# Sequence changes in a minibinder against an Arthrobacter DUF4352 protein

The target was a DUF4352 domain-containing protein from Arthrobacter.

Target sequence: MKKSLMPLALSVLLLAGCSTGTNSPEAPTVEPAAPSTSESAAPATTEASEAPTPEPSEVATSAAPEAAKSTRGNLIKEIGEGAGITDEGEQVVSFVVNSIAVDVPCTGNYPSPVENGHILVLDVSVVTDPALAESISPTFYMNPYDFTEIAPNGTTSNADLGTMATYSCLPDAEVLPQEIGPGENVTGKLVLDVTNPTGTLVFKYAGSPSGWEWTYPNP

Starting binder, 66 residues: MSDFERSAENKERLIDRIMERLENAEEEGDEEEVEKYERILEKIATENEIHREAMAIGDIIIYDVR

A model of the two together, with the target as the first chain:
């Protein structure tokens, strides 16, 4: 097999469709106002007592690379929490698992039956940076075989999570593309066939020794 | 045995089962099942190619995860 081809397609799409006009506004002329500032209803010291509670700093800014690790060495993620991959200092992929639903009805055409007992449907959003084009592997993928199920008692399941049900449960238009190239922003579903209706799902990418894990269900 | 090798063996068994069902659907003239199984086989073929490439470069790429 030889060949691969790498057409470097430099397509310059100049889309000049900007909407002009716009906008005007309904501008407000703010005016005037007199700022009746002294509202008398000021009971003054109501205070508050809000102790300055801003407990601040609690980690709010999100996606910190220091998410806690499980004893398996994976980053523990919550639904809605960003995850991602950095290659040589560039953040090339960001993704979010938006939900993990258990045992929802399959809506694909002629879906095959589940084999392991339970269907999981993950809703995933993926953004790939243009810099991904410079990686040795310039696509991102999430395949069923890169996931592992951890049972509620902590043991790893031996079941194969990619089954005929996995590929037939939903219409192709709803499913995440199998390969996502640089500079894309896609949302789609991923289906897994699992043995337990609750548990921990582990995803590891490209042979990495550590990855991410989520508990489910988390609709 | 690595997770990639186990995954590849599992995919081969799945492919064999799908091909048997595809042949039966063809013999029965069930065009919707034929289309379903052909589509599943194409998805698996794409996944196999991705896994083979990941194994070929897995010692070279080390991503930082976050």
């Amino acid at each position: 097999m030889k060949k691969s081809l790498m057409p470097l397609a430099l397509s310059v799409l100049l889309l000049a469709g900007c909407s002009t006009g716009t906008n005007s506004p309904e501008a407000p002329t703010v005016e005037p106002a007199a700022p009746s500032t002294s509202e008398s209803a000021a009971p003054a010291t109501t205070e508050a007592s809000e102790a300055p509670t801003p407990e601040p700093s609690e980690v709010a800014t999100s996606a910190a690379p220091e998410a806690a690790k499980s004893t398996r060495g994976n980053l523990i993620k919550e639904i809605g929490e960003g995850a991602g991959i950095t290659d040589e200092g560039e953040q090339v992929v960001s993704f979010v698992v938006n939900s993990i639903a258990v045992d929802v009805p399959c809506t694909g055409n002629y879906p095959s039956p589940v084999e392991n007992g339970h269907i999981l449907v993950l809703d995933v959003s993926v953004v790939t940076d243009p810099a991904l084009a410079e990686s040795i592997s310039p696509t991102f993928y999430m395949n069923p075989y890169d996931f592992t199920e951890i049972a509620p008692n902590g043991t790893t399941s031996n079941a194969d999570l990619g089954t005929m049900a996995t590929y037939s449960c939903l219409p192709d238009a709803e499913v995440l593309p199998q390969e996502i190239g640089p500079g894309e922003n896609v949302t789609g579903k991923l289906v897994l066939d699992v043995t337990n209706p609750t548990g921990t799902l582990v995803f590891k990418y490209a042979g990495s020794p550590s990855g991410w894990e989520w508990t489910y269900p988390n609709p | 045995m690595s997770d990639f090798e186990r995954s590849a063996e599992n995919k081969e068994r799945l492919i064999d089962r799908i091909m048997e069902r595809l042949e039966n659907a063809e013999e029965e003239g069930d065009e919707e099942e034929v289309e379903k199984y052909e589509r599943i086989l194409e998805k698996i073929a794409t996944e196999n190619e991705i896994h083979r490439e990941a194994m070929a470069i897995g010692d070279i790429i080390i991503y930082d995860v976050r």

The target site ran from Tyr110, across Met164, Tyr167 and Tyr145, to a strand bearing Gly84 and Thr86. The binder laid two helices over this surface and paired its C-terminal tail with that strand. All structures and binding effects were computed rather than measured. Each candidate was made from, and compared with, the current lead, initially the starting design.

## L14Q and K36R

With L14Q and K36R, the binder was predicted to bind less tightly. In helix 1, Leu14 had rested against target Thr163 and Met164, whereas Gln14 hydrogen-bonded to the Gly162 backbone. In helix 2, Arg36 kept the lysine's bond to target Ser112 but lost Tyr110. Either loss of packing may have mattered.

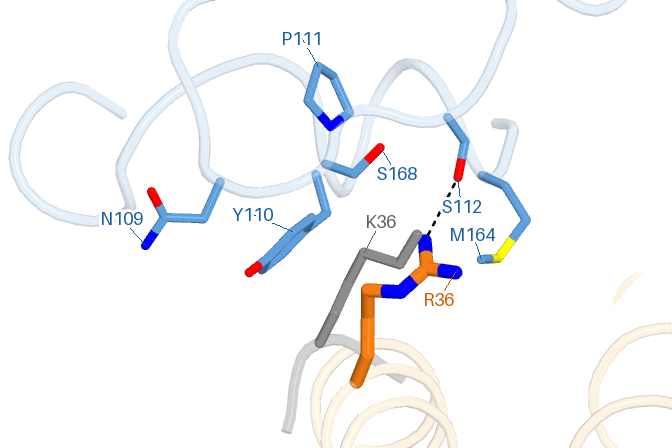
K36R near target Tyr110 and Ser112, with the old side chain gray, the new one orange and target residues blue. Only one of the repeated predictions is pictured each time, with dashes for its possible hydrogen bonds; the text counts only contacts that most of the models share.

## F4L and E47W

In the F4L/E47W variant, predicted recognition was much poorer. Leu4 lost the phenylalanine's contact with target Gly207. In helix 2, Trp47 spread across target residues 141–145 but gave up the glutamate's hydrogen bond to target Tyr167, suggesting that broader coverage could not offset these losses.

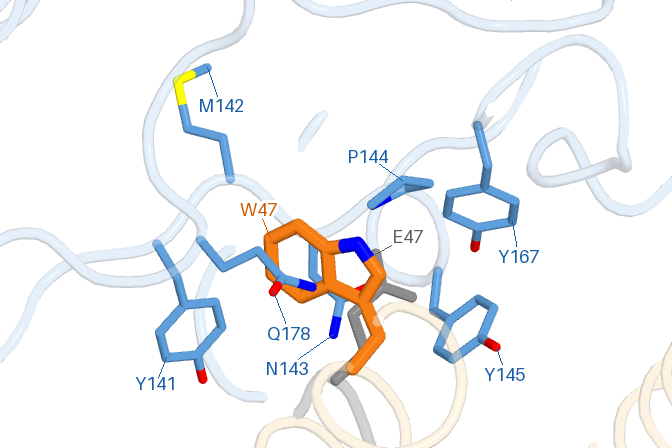
E47W beside target Asn143, Tyr145 and Tyr167.

## R21M and I50V

On this prediction, R21M and I50V would leave binding about the same. Met21 still lay against target Met164, and Val50 against target Tyr141 and Glu179, so both seemed adequate substitutes. Neither was carried forward.

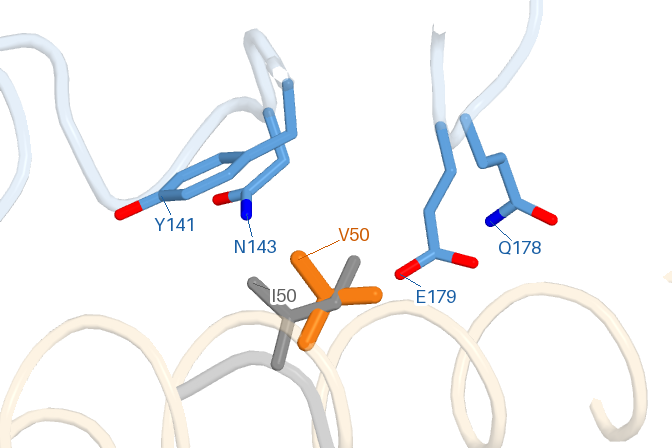
I50V beside target Tyr141 and Glu179.

## K11E, I40K, I44G and H51S

The calculation placed this candidate far below the current lead, and no reliable binding arrangement emerged. Lys11 had contacted target Tyr145, which His51 only grazed, and both isoleucines had covered target Tyr167. Replacing that nonpolar pair with a charge and a helix-weakening glycine may have contributed.

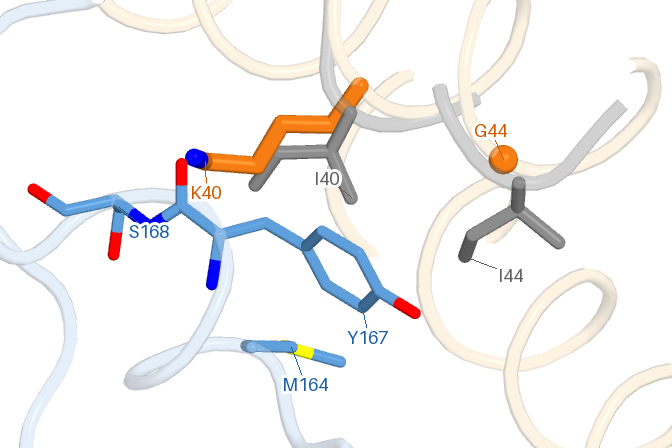
I40K and I44G laid onto the earlier design's pose, near target Met164 and Tyr167.

## I50W and R66N

Once I50W and R66N were in the sequence, predicted affinity was much lower. Trp50 reached the same target residues as isoleucine, Tyr141 and Glu179, despite its bulk. At the C terminus, Asn66 preserved strand pairing and bonded to target Thr86, but lost the arginine's bonds to target Val93 and Ser94, probably for lack of reach.

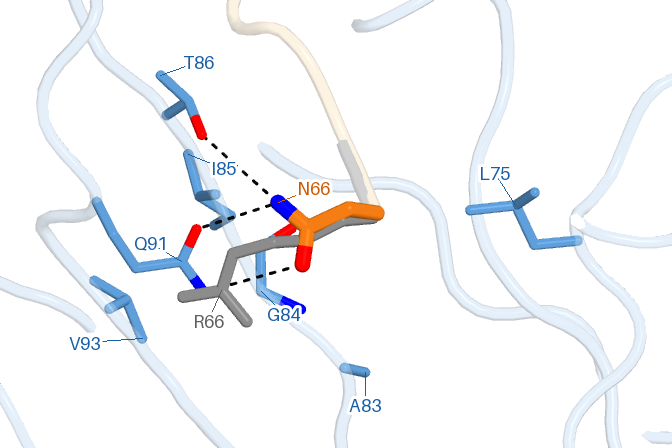
R66N among target Gly84, Thr86, Gln91 and Val93.

## I40L, I44T, T46L and I50S

With these helix 2 changes, the modelled binder appeared to hold the target less tightly. Leu40 and Thr44 stayed on target Tyr167, but Leu46 largely withdrew from target Gln178. Ser50 hydrogen-bonded to target Glu179 while leaving Tyr141, possibly a poor exchange for nonpolar contact with the ring.

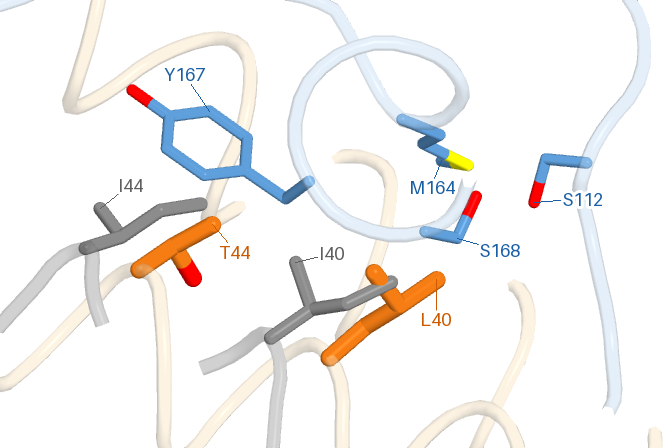
I40L and I44T near target Met164 and Tyr167.

## E47V and A54W

In the E47V/A54W variant, predicted recognition was far poorer, and the binder could not be placed reliably. Valine could not supply Glu47's hydrogen bond to target Tyr167, and tryptophan may have been too large where Ala54 had only brushed target Tyr141.

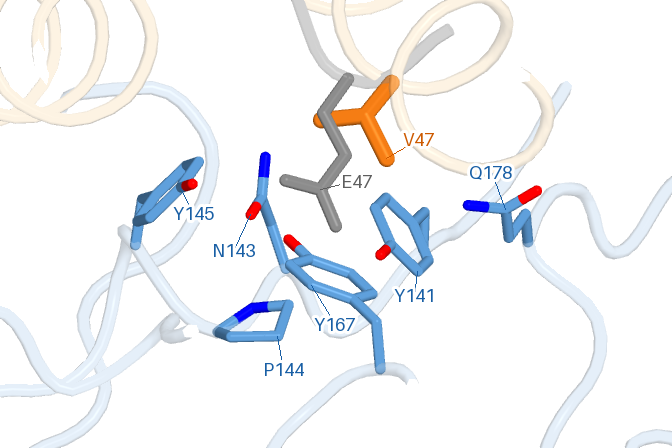
E47V with target Asn143 and Tyr167.

## E47F and D64R

On this prediction, E47F and D64R would weaken binding. Arg64 retained the backbone pairing with target Thr86. Phe47 added contacts with target Pro144, Tyr145 and Gln178 but, like tryptophan, made no hydrogen bond to Tyr167, a plausible cost.

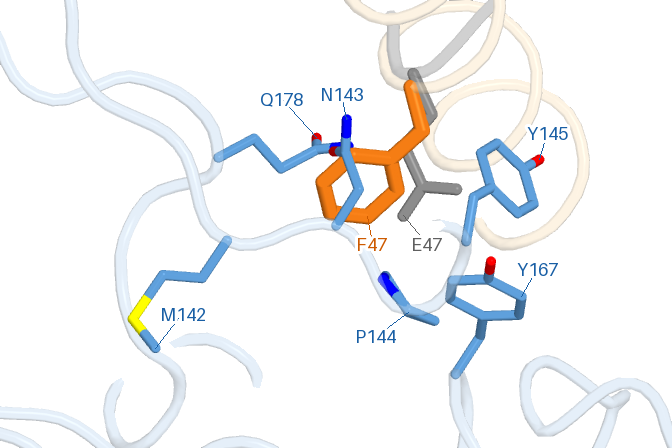
E47F beside target Pro144, Tyr145 and Tyr167.

## F4Y, L14Y and D64E

This candidate was computed to fall far below the current lead. Tyr4 and Tyr14 added hydrogen bonds to the backbones of target Gly207 and Met164, respectively, and Glu64 kept the strand pairing. Binder Arg17 lost contact with target Met164, but the contacts did not explain so large a decline.

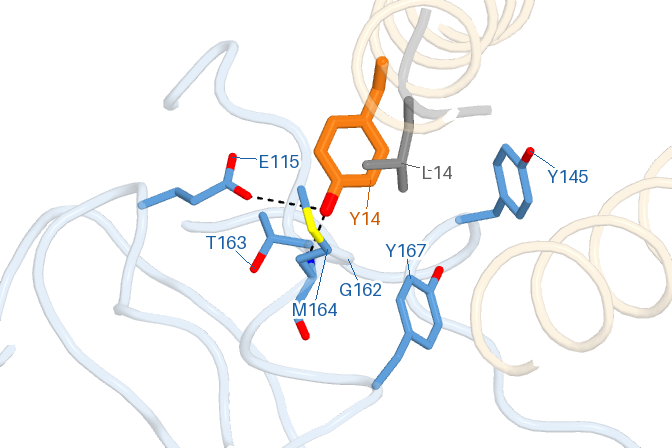
L14Y near target Gly162, Met164 and Tyr167.

## H51N and I62H

Once H51N and I62H were introduced, expected affinity was higher, and this candidate replaced the starting design as the current lead. Neither Asn51 in helix 2 nor His62 in the following loop engaged the target consistently, and their predecessors had done little there. Binder Val65 gained contact with target Ser210, and binder Arg66 a bond to target Thr86, so the benefit may have been indirect.

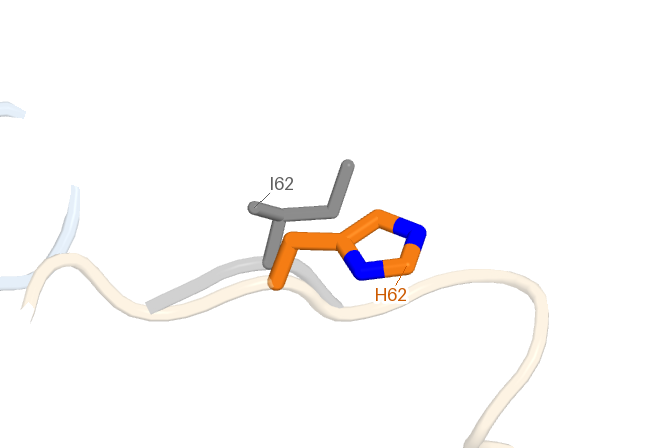
I62H, with no target residue close enough to be drawn.

## D3Q, S7V, E33M and A54M

In this variant, predicted recognition was better, and all four changes were carried forward. Gln3 came only into glancing contact. At the other positions, marginal contacts became packing: Val7 on target Tyr145, Met33 on target Tyr110, and Met54 on target Tyr141 and Ala206. Nonpolar side chains suit tyrosine rings, which may explain the joint gain.

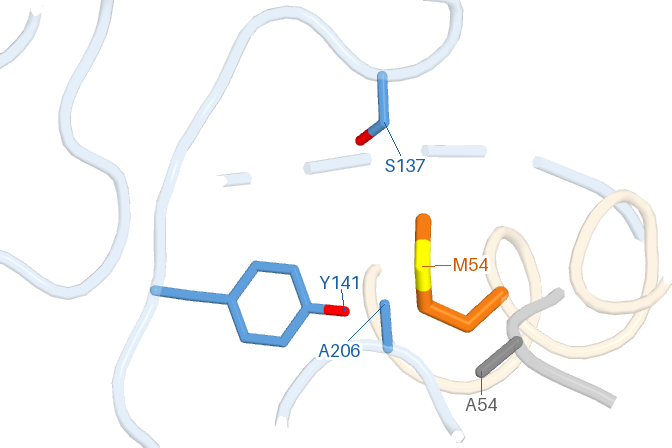
A54M beside target Tyr141 and Ala206.

## L41V and A56Q

On this prediction, L41V and A56Q would make binding weaker. Neither helix 2 position held a persistent target contact before or after, so the interface offered no clear explanation. Valine's lower helix propensity was one possibility.

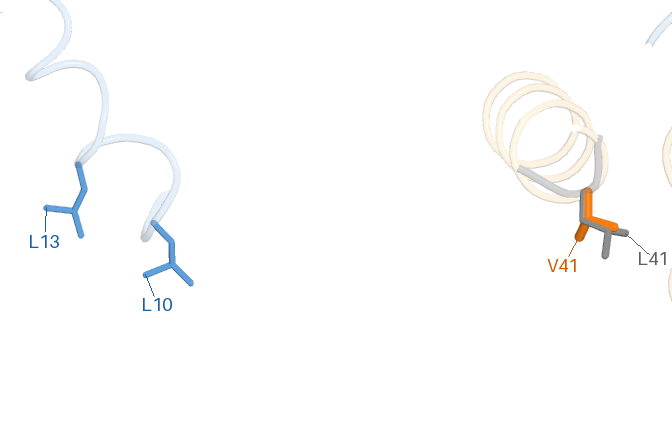
L41V with target Leu10 and Leu13.

## I40V, R52Y and R66S

The prediction put this candidate far below the current lead, without a dependable bound structure. Arg52 had made no lasting target contact. The other changes shortened Ile40, which had met target Tyr167, and Arg66, which had reached target Val93 and Ser94, perhaps loosening two separate anchors together.

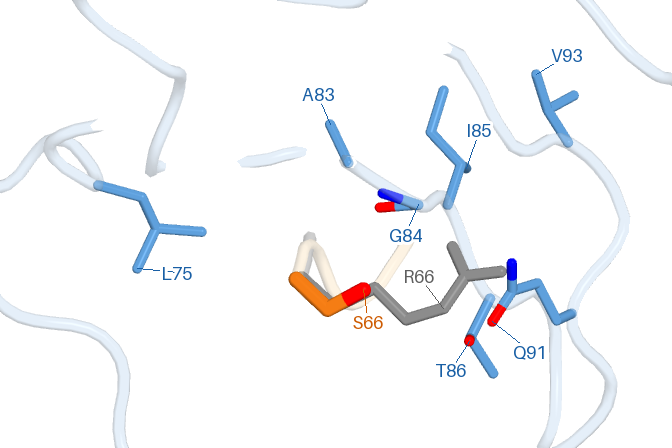
R66S with target Gly84, Gln91 and Val93.

## I50L and I57T

Once I50L and I57T were present, computed affinity was lower. Leu50 kept target Tyr141 and Glu179, but the smaller, polar Thr57 scarcely reached target Ile136. Binder Glu47 and Met54 also lost target Tyr145 and Tyr141, respectively, suggesting a disturbed fit along helix 2.

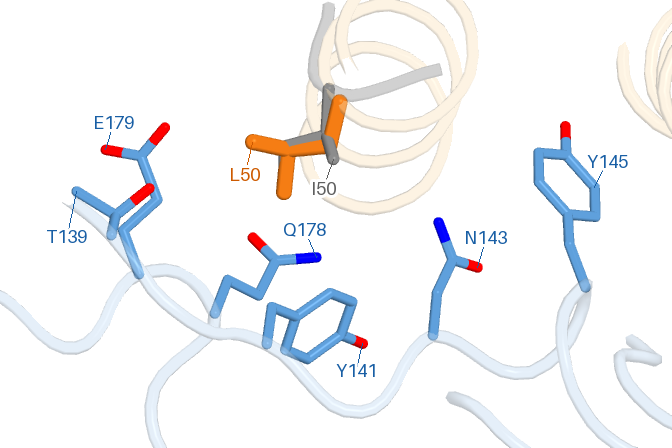
I50L beside target Tyr141 and Glu179.

## R17G and E47Q

With R17G and E47Q, the binder was predicted to bind far less tightly. Gly17 removed a salt bridge to target Glu115 and most contact with Met164, and may have destabilized helix 1. Gln47 lost target Tyr145 but still hydrogen-bonded to Tyr167, so keeping that bond was not sufficient.

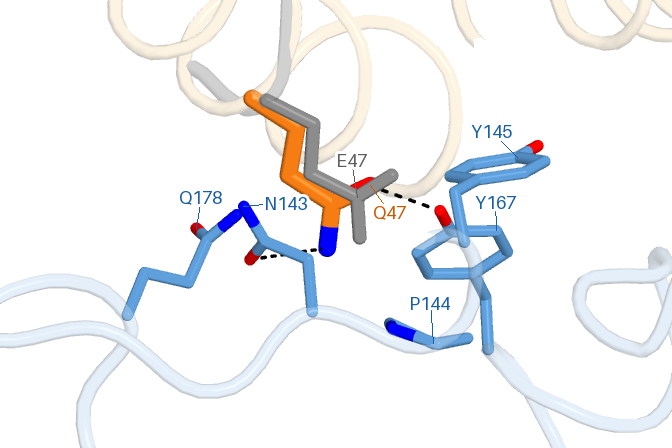
E47Q near target Asn143, Tyr145 and Tyr167.

## K11I, L14N and I44A

In this variant, modelled recognition was better, and it became the current lead. Ile11 exchanged the lysine's hydrogen bond to target Tyr167 for packing against Tyr145. Asn14 gave up target Met164 and bonded to Tyr145 and the Gly162 backbone, while Ala44 still met target Tyr167. The binder shifted, and its Gln3 gained bonds to target Asp146 and the Lys204 backbone. The shorter side chains may together have allowed this reseating.

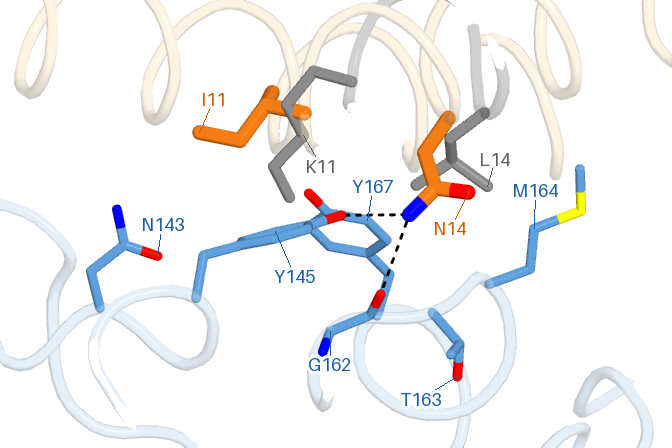
L14N and K11I near target Tyr145, Gly162 and Met164.

## E23Q, K36M, E47H and I57T

On this prediction, these changes would make little difference to binding, and they were not retained. Position 23 stayed outside the interface, Met36 lost the lysine's bonds to target Tyr110 and Ser112, and Thr57 only grazed target Ile136. His47 kept a hydrogen bond to target Tyr167 and exchanged one to Tyr141 for one to Gln178, with new packing that possibly offset the losses.

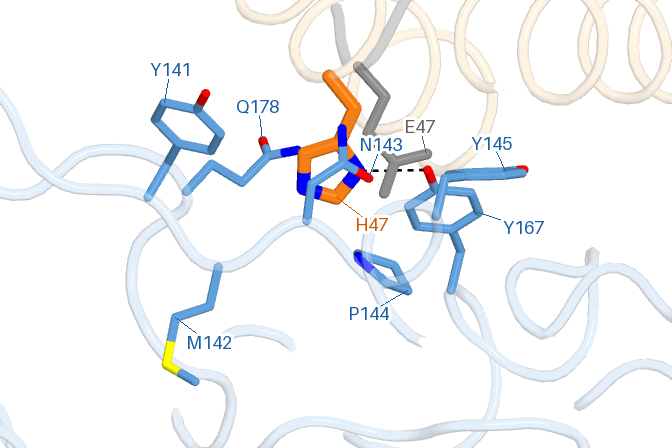
E47H beside target Asn143, Tyr167 and Gln178.

## Y37K and Y63F

The calculation ranked Y37K with Y63F below the current lead. Position 37 remained at the fringe of target Met164, and Phe63 in the loop kept the tyrosine's contacts with target Ile85, Asp87, Tyr205 and Ala206. Binder Asn14 lost its bond to target Gly162, but contacts at the changed positions left the decline unexplained.

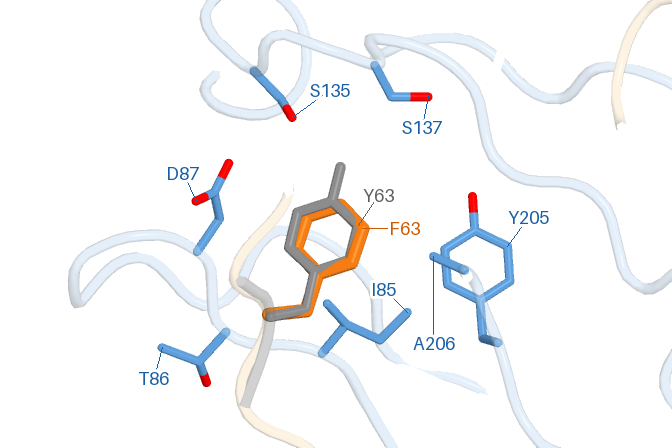
Y63F among target Ile85, Asp87, Tyr205 and Ala206.

## The final design

The best design carried H51N, I62H, D3Q, S7V, E33M, A54M, K11I, L14N and I44A. It was predicted to bind far better than the starting design, with a confidently modelled interface.

Final sequence: MSQFERVAENIERNIDRIMERLENAEEEGDEEMVEKYERILEKAATENEINREMMAIGDIIHYDVR

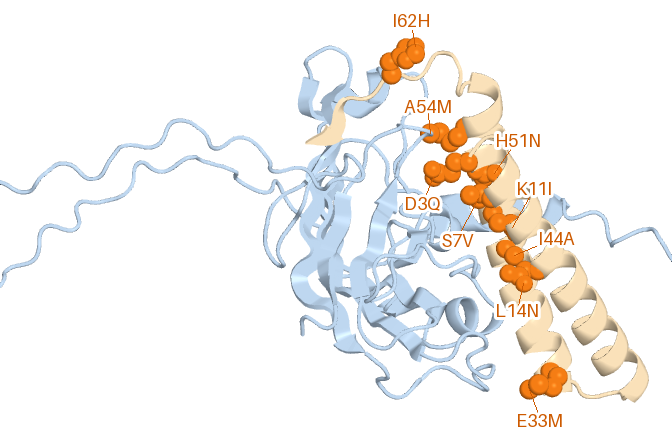
The final complex, with the target pale blue, the binder pale orange and side chains that differ from the start as orange spheres.

## What the predictions favor

Because changes always came in groups, preferences at single positions are inferences. Chiefly, the predictions favor modest nonpolar side chains against the target's tyrosines: binder Val7 and Ile11 on Tyr145, Met33 on Tyr110, Ile40 and Ala44 on Tyr167, isoleucine or valine at 50 on Tyr141, and Met54 on Tyr205.

Around these, they favor polar groups with a partner in reach: Gln3 for target Asp146, Asn14 for target Tyr145 and Gly162, Arg17 for target Glu115, and glutamate or histidine at 47 for target Tyr167. Binder Lys43, never varied, paired with target Asp172. In the tail, they favor keeping Tyr63, the backbone pairing at 64 and 66, and the long Arg66 side chain.

The predictions argue against glycine in the helices, large aromatics at binder positions 14, 47, 50 and 54, a charge at 40, and shortening residues 40 or 66. Extra contacts alone did not ensure a better prediction, and positions without direct contacts could still matter.